The starting design was a 93-residue helical minibinder directed at a polyketide cyclase from Pseudomonadota. No binding was tested experimentally; all structures and outcomes were computed.

Target: MANIYNGLEFKTQLEAIWAAFFDLAEWDWWTNPVAVGDWKPDFKITFKCGHSECGGSHTLFASMIPVSSLDGVKDHPSLSHSFGIANKDGYSLADGGALFGTRPVATKWEIAHGSGGGIEDVLSRVHNANELWEKAIASVR

Starting design: SKEAAKAAAEALAKEISEQLAKLKASVEIEIKNSSDPAASAKTLQKNFENIVEKFIVLKAQIEGYGLDIDVTQITADLKEVGSLIEELERLGQ

Backbone model:
């Protein structure tokens, strides 16, 4: 089963591929972050943001699901955490929840950029995302 | 309630222990067999850091509710796995 990336065994092949993709995209990532209520994200990820009203980066809690399109996905817990996730003491854990399918176009999150922001996906953040996705697939055993 | 908090903390402690054992095994395999120890150390370190974050949450729960939960073994396992990842990193230098 191809679910190992750089010696780390992931729960699924899809998670291993996304970890490899994040390294290629120069995003920071961690697996198995703390739960948010009943939702157990698969990843915490951080990417840089050059927007003048942002603090230099954004952090997402993400779930990975085996779908090639998000069009029919409406009730996943990851998508009910737009614009922030906080712990019980009010400290910020992430800028929002995110959902990642089986390819770069099948991704979605919603975060703020100062007074702006909105719905984003991997294609809007990573210039050569489809090329990196192919490389990520090749790096998982 | 305090009883619900204790049950949640015990479940988290068990999860942390299981994740550390699995990570230890992965690090030991890479020390012996890795073709790219530096990349493996970096990747395995990310998993370790997340387990540390869960341990911080666990300690906060124990302190906040005054729970009688012993974390001595988890603390020892964290030190051991951290040292193994450092060994793997040195192999990649």
């Amino acid at each position: 089963m191809a679910n190992i990336y750089n010696g780390l065994e992931f729960k699924t092949q899809l998670e291993a591929i996304w970890a490899a993709f994040f390294d290629l995209a120069e995003w920071d990532w961690w697996t198995n972050p703390v739960a948010v209520g009943d939702w157990k994200p698969d990843f915490k990820i951080t990417f840089k943001c050059g927007h003048s009203e942002c603090g230099g980066s954004h952090t997402l809690f993400a779930s990975m699901i085996p779908v090639s399109s998000l069009d029919g996905v409406k009730d996943h817990p990851s998508l009910s955490h737009s614009f922030g996730i906080a712990n019980k003491d009010g400290y910020s854990l992430a800028d929002g929840g995110a959902l990642f399918g089986t390819r770069p176009v099948a991704t979605k999150w919603e975060i703020a950029h100062g007074s702006g922001g909105g719905i984003e996906d991997v294609l809007s953040r990573v210039h050569n995302a489809n090329e990196l996705w192919e490389k990520a697939i090749a790096s998982v055993r | 309630s305090k009883e619900a908090a204790k049950a949640a903390a015990e479940a988290l402690a068990k999860e942390i222990s299981e994740q550390l054992a699995k990570l230890k095994a992965s690090v030991e395999i890479e020390i012996k067999n890795s073709s790219d120890p530096a990349a493996s150390a970096k990747t395995l370190q990310k998993n370790f850091e997340n387990i540390v974050e869960k341990f911080i949450v666990l300690k906060a729960q124990i302190e906040g509710y005054g729970l009688d939960i012993d974390v001595t073994q988890i603390t020892a396992d964290l030190k051991e796995v951290g040292s193994l990842i450092e060994e793997l990193e040195r192999l990649g230098q």

The binder's second helix, from Ser40 to Lys54, lay along target residues Asn6, Leu8 and Trp29 to Asn32. On its first helix, Lys22 rested against target Glu9 and Glu30 against target Gly7. Each variant was compared with its parent, the best design up to that point.

## Position 26

The sequence containing glutamine in place of Ser26 was predicted to bind far more loosely. The serine, on the first helix, had only grazed target Gly7, and the variant could not be confidently placed on the target. So slight a contact did not explain the loss.

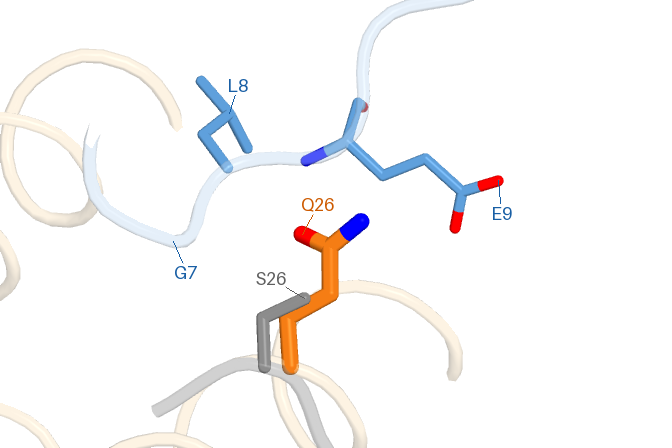
Glutamine (orange) in place of Ser26 (gray), with target Gly7, Leu8 and Glu9 (blue). These views use one predicted model apiece and draw its polar contacts as dashes; some don't hold up in repeat predictions, and the text doesn't count them.

## Position 30

Phenylalanine in place of Glu30 likely made the binder much looser. The glutamate had lain against target Gly7, whereas the variant had no reliable bound arrangement. An aromatic ring may have suited this stretch of loop backbone poorly.

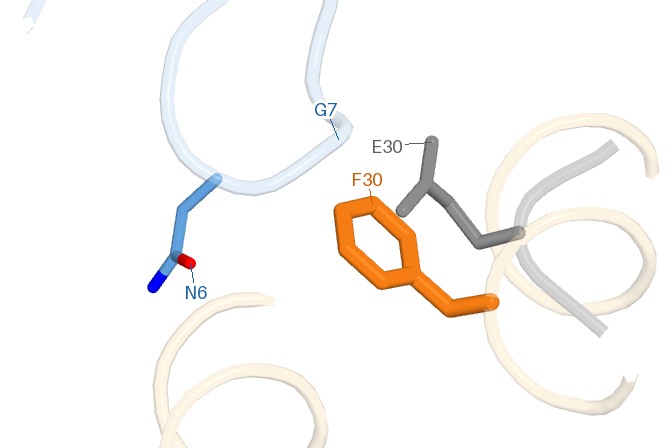
Phenylalanine in place of Glu30, with target Asn6 and Gly7.

## Position 50

Per the model, serine in place of Asn50 probably boosted affinity. The asparagine had packed against target Trp30, Thr31 and Asn32 and hydrogen-bonded to the Thr31 backbone. Serine gave up the packing but bonded to the backbones of both Thr31 and Asn32, while binder Glu49 settled against Trp30. The smaller side chain perhaps let the helix sit closer. This variant became the parent.

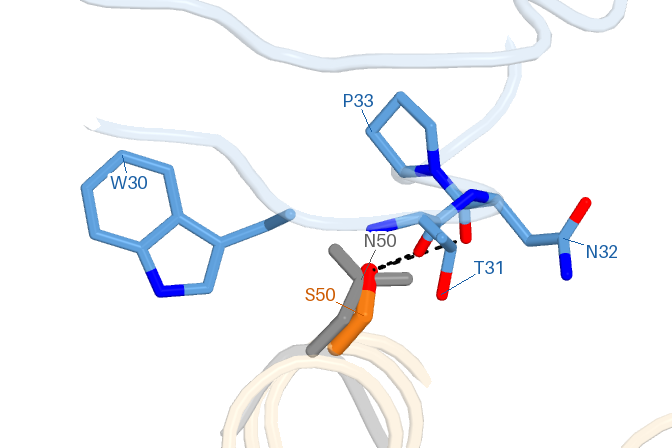
Serine in place of Asn50, with target Trp30, Thr31, Asn32 and Pro33.

## Position 19

Glutamate in place of Gln19 shifted predicted binding favorably and was retained. Both side chains merely brushed target Asn32 from the first helix, so the contacts left the benefit of the added negative charge unexplained.

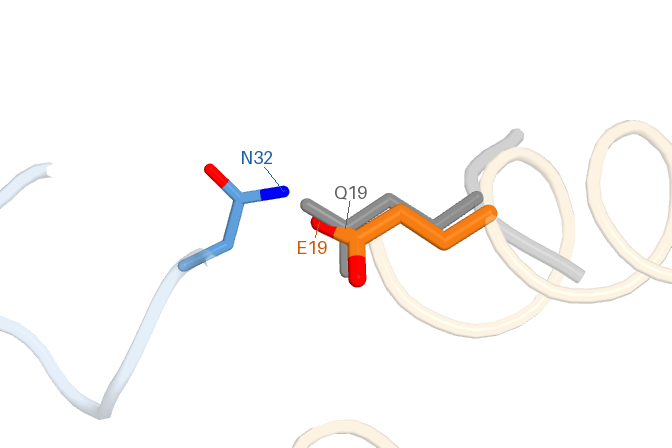
Glutamate in place of Gln19, with target Asn32.

## Positions 19 and 40

Two changes were made, leucine in place of Glu19 and glutamine in place of Ser40, and the computed outcome was a steep decline. Leucine still only skimmed target Asn32. Glutamine leaned on target Asn6 without the serine's hydrogen bond to its backbone. Losing either that bond or the charge at position 19 could have been responsible.

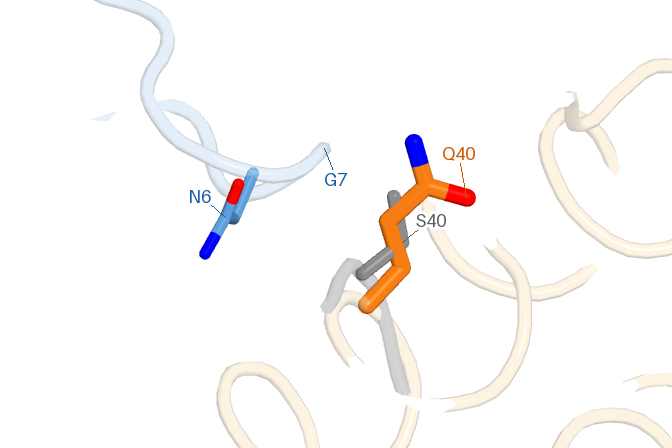
Glutamine in place of Ser40, with target Asn6 and Gly7.

## Position 54

The sequence containing isoleucine in place of Lys54 was expected to bind more loosely. Lysine had hydrogen-bonded to the backbone of target Asn32 and packed against Asn32 and Pro33. Isoleucine, shorter and without a side-chain donor, scarcely reached Asn32, which plausibly accounted for the decline. Binder Lys22 also lost its packing against target Glu9.

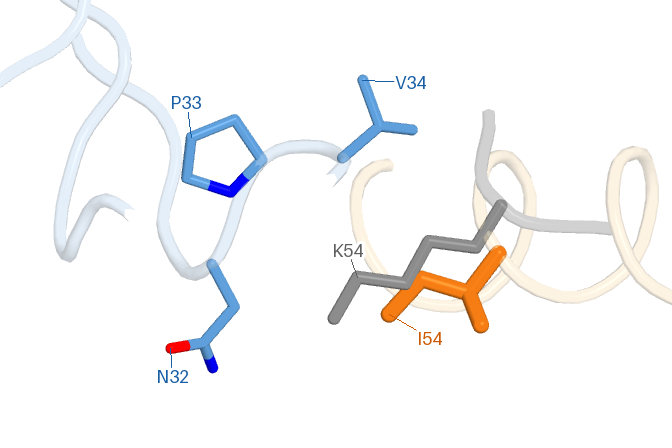
Isoleucine in place of Lys54, with target Asn32, Pro33 and Val34.

## Positions 30 and 46

Asparagine in place of Glu30, together with proline in place of Lys46, likely made a far looser binder. The original residues had contacted target Gly7 and Trp29, respectively; the variant found no convincing position on the target. Proline lacks the amide hydrogen that a helix needs and may have distorted the second helix, although the asparagine could also have contributed.

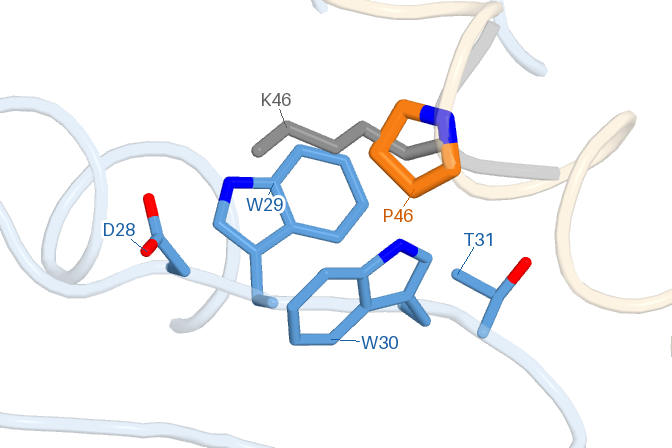
Proline in place of Lys46, laid onto the parent's pose, with target Asp28, Trp29, Trp30 and Thr31.

## Position 53

According to the model, arginine in place of Glu53 probably lowered affinity. In the parent, the glutamate formed a salt bridge with target Lys44. Arginine packed against target Trp30 but brought a positive charge close to that lysine, and the new packing apparently could not offset the switch from attraction to repulsion.

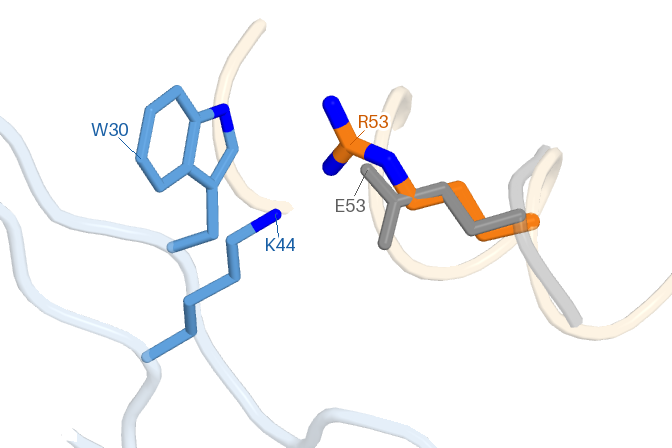
Arginine in place of Glu53, with target Trp30 and Lys44.

## Position 26 revisited

Arginine in place of Ser26 left predicted binding about where it was, and the serine stayed. Arginine hydrogen-bonded to the backbone of target Gly7 and lay against Glu9, while binder Lys54 gained contact with target Val34. These additions brought no clear benefit, but they suggested that size alone had not caused the earlier loss with glutamine.

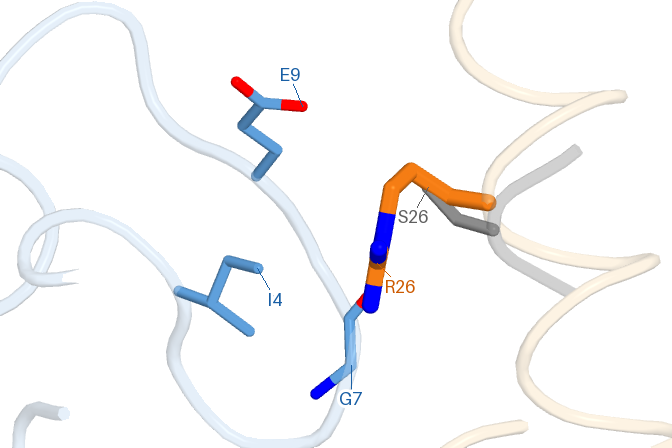
Arginine in place of Ser26, with target Ile4, Gly7 and Glu9.

## Position 40

With threonine in place of Ser40, the modelled outcome for binding was a decline. Threonine kept a hydroxyl but lost the hydrogen bond to the target Asn6 backbone, making only glancing contact with Asn6 and Gly7. Binder Val57 newly met target Val34. Since glutamine had also forfeited that bond, the site seemed to favor serine's small, unbranched shape.

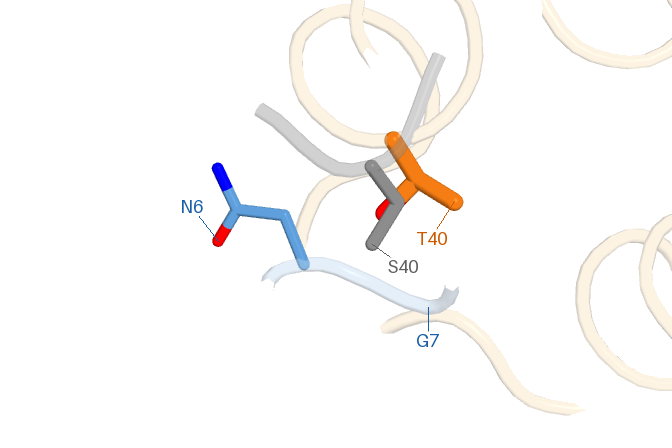
Threonine in place of Ser40, with target Asn6 and Gly7.

## Positions 18 and 44

The sequence containing aspartate in place of Glu18 and phenylalanine in place of Leu44 was predicted to bind more tightly and became the parent. Neither residue at position 18 made lasting contact with the target. Leucine had packed against target Leu8 alone, whereas the phenylalanine ring covered Gly7 as well. Binder Lys46 gained a backbone-to-backbone hydrogen bond with target Thr31, Asn47 exchanged its hydrogen bond to Thr31 for packing, and Lys54 reached target Val34. Broader coverage of the loop was a plausible cause, but neither mutation was tried alone.

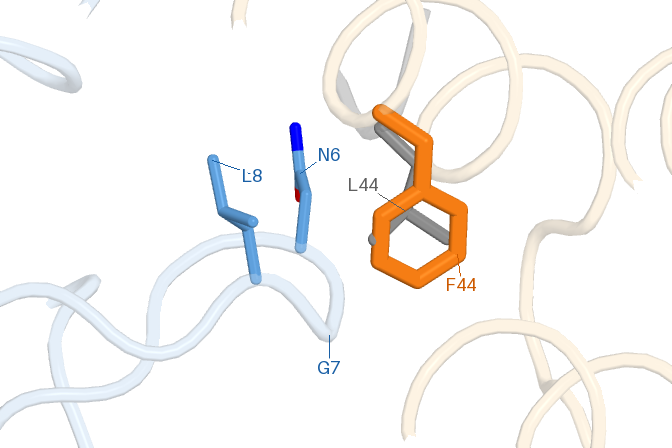
Phenylalanine in place of Leu44, with target Asn6, Gly7 and Leu8.

## Positions 46 and 47

Tryptophan in place of Lys46, with glutamine in place of Asn47, likely loosened binding greatly. Tryptophan still packed against target Trp29 but lost the lysine's hydrogen bonds to the Trp29 and Thr31 backbones. Glutamine kept the asparagine's contacts with target Leu8 and Thr31, added Trp29 and Trp30, and hydrogen-bonded to Thr31. Meanwhile, binder Glu49 and Lys54 lost their packing against target Trp30 and Val34, respectively. The bulkier pair may have unseated the helix.

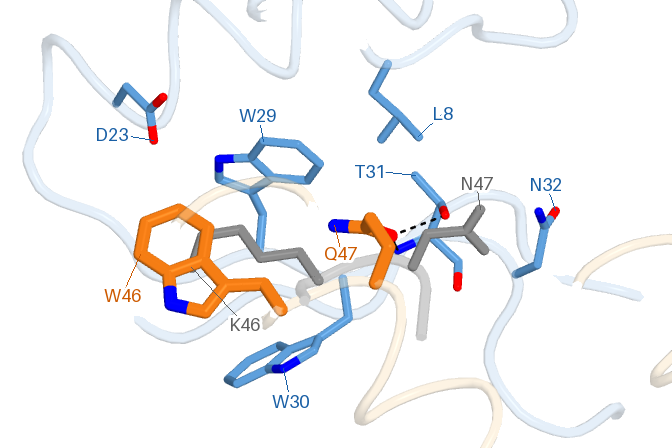
Tryptophan in place of Lys46 and glutamine in place of Asn47, with target Leu8, Asp23, Trp29, Trp30, Thr31 and Asn32.

## Position 22

Per the model, arginine in place of Lys22 probably did not alter affinity, and it was not adopted. Lysine had packed against target Glu9 and formed a salt bridge with it. Arginine held no persistent contact, and binder Lys54 stopped packing against target Asn32. The bridge therefore appeared dispensable.

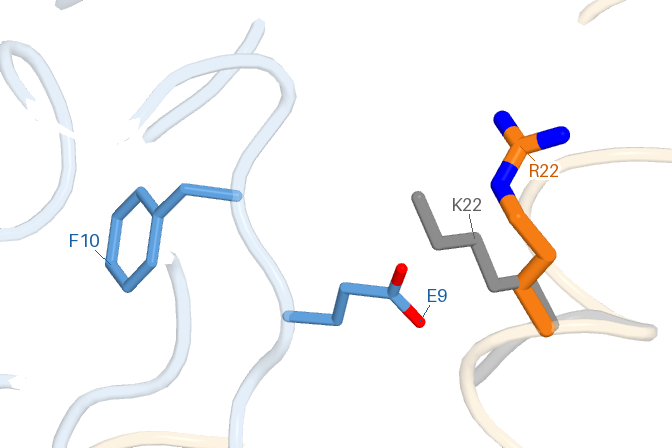
Arginine in place of Lys22, with target Glu9 and Phe10.

## Position 27

Alanine in place of Val27 left computed binding essentially unchanged, and the valine was kept. Neither residue engaged the target steadily from the first helix. Binder Lys46 gained packing against target Trp30, while Lys54 lost its packing against target Asn32.

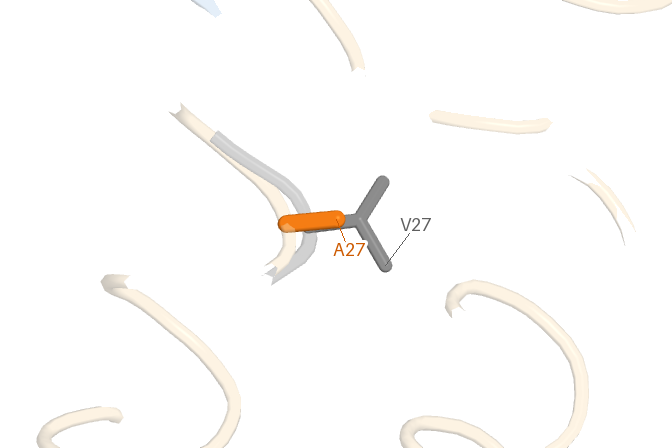
Alanine in place of Val27, with no target residue near enough to be drawn.

## Positions 44 and 53

Tyrosine was introduced in place of Phe44 and asparagine in place of Glu53, and the predicted outcome was a severe decline. The parent's ring had covered target Gly7 and Leu8, and its glutamate had paired with target Lys44. The variant yielded no dependable complex. Adding a hydroxyl to a nonpolar contact, removing the charge, or both may have been to blame.

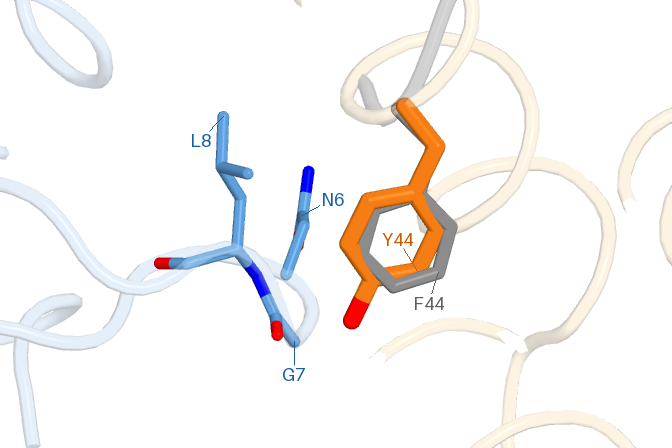
Tyrosine in place of Phe44, laid onto the parent's pose, with target Asn6, Gly7 and Leu8.

## Position 54 revisited

The sequence containing aspartate in place of Lys54 was predicted to bind far more loosely. Lysine had bonded to the target Asn32 backbone and packed against Asn32 and Val34, whereas aspartate made no stable contact. Binder Lys46 and Asn47 also lost contacts with target Thr31, and the bridge from Glu53 to target Lys44 broke. Together with isoleucine, this suggested that the position needed a long hydrogen-bond donor.

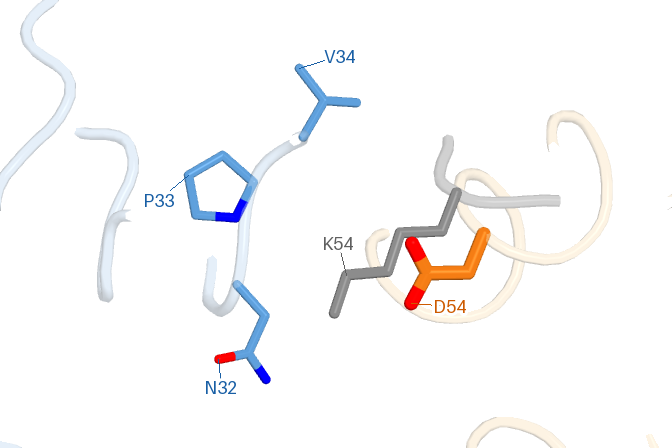
Aspartate in place of Lys54, with target Asn32, Pro33 and Val34.

## What the predictions favored

The best design carried Asp18, Glu19, Phe44 and Ser50. It was predicted to bind far better than the starting design, through a confidently modelled interface.

Final design: SKEAAKAAAEALAKEISDELAKLKASVEIEIKNSSDPAASAKTFQKNFESIVEKFIVLKAQIEGYGLDIDVTQITADLKEVGSLIEELERLGQ

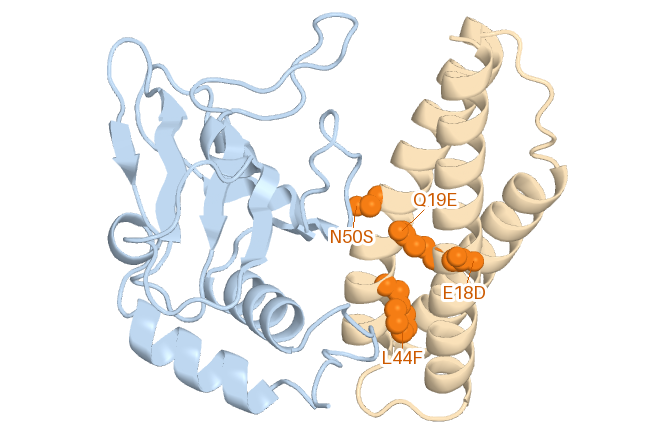
The final complex, with the target pale blue, the binder pale orange and side chains that differ from the start as orange spheres.

The predictions favored a second helix that hydrogen-bonded to the target's backbone at several points: through small serines at binder positions 40 and 50 to Asn6 and Thr31, and through long lysines at 46 and 54 to Trp29 and Asn32. They also favored glutamate at 53, opposite target Lys44, and at 19, for unclear reasons. Phenylalanine at 44, gained alongside Asp18, supplied nonpolar cover for target Gly7 and Leu8. Binder Thr43, Glu49 and Glu15 contacted target Asn6, Trp30 and Lys40, respectively, but were never varied. Positions 22 and 27 tolerated the mutations tried.

The predictions argued against glutamine at 26, phenylalanine at 30, threonine at 40, a positive charge at 53, and short side chains lacking a donor at 54. On the weaker evidence of paired mutations, they also disfavored proline or added bulk around 46 and 47, and tyrosine at 44. Extra contacts alone did not improve predicted binding, and most variants that gave up a hydrogen bond to the target's backbone fared worse.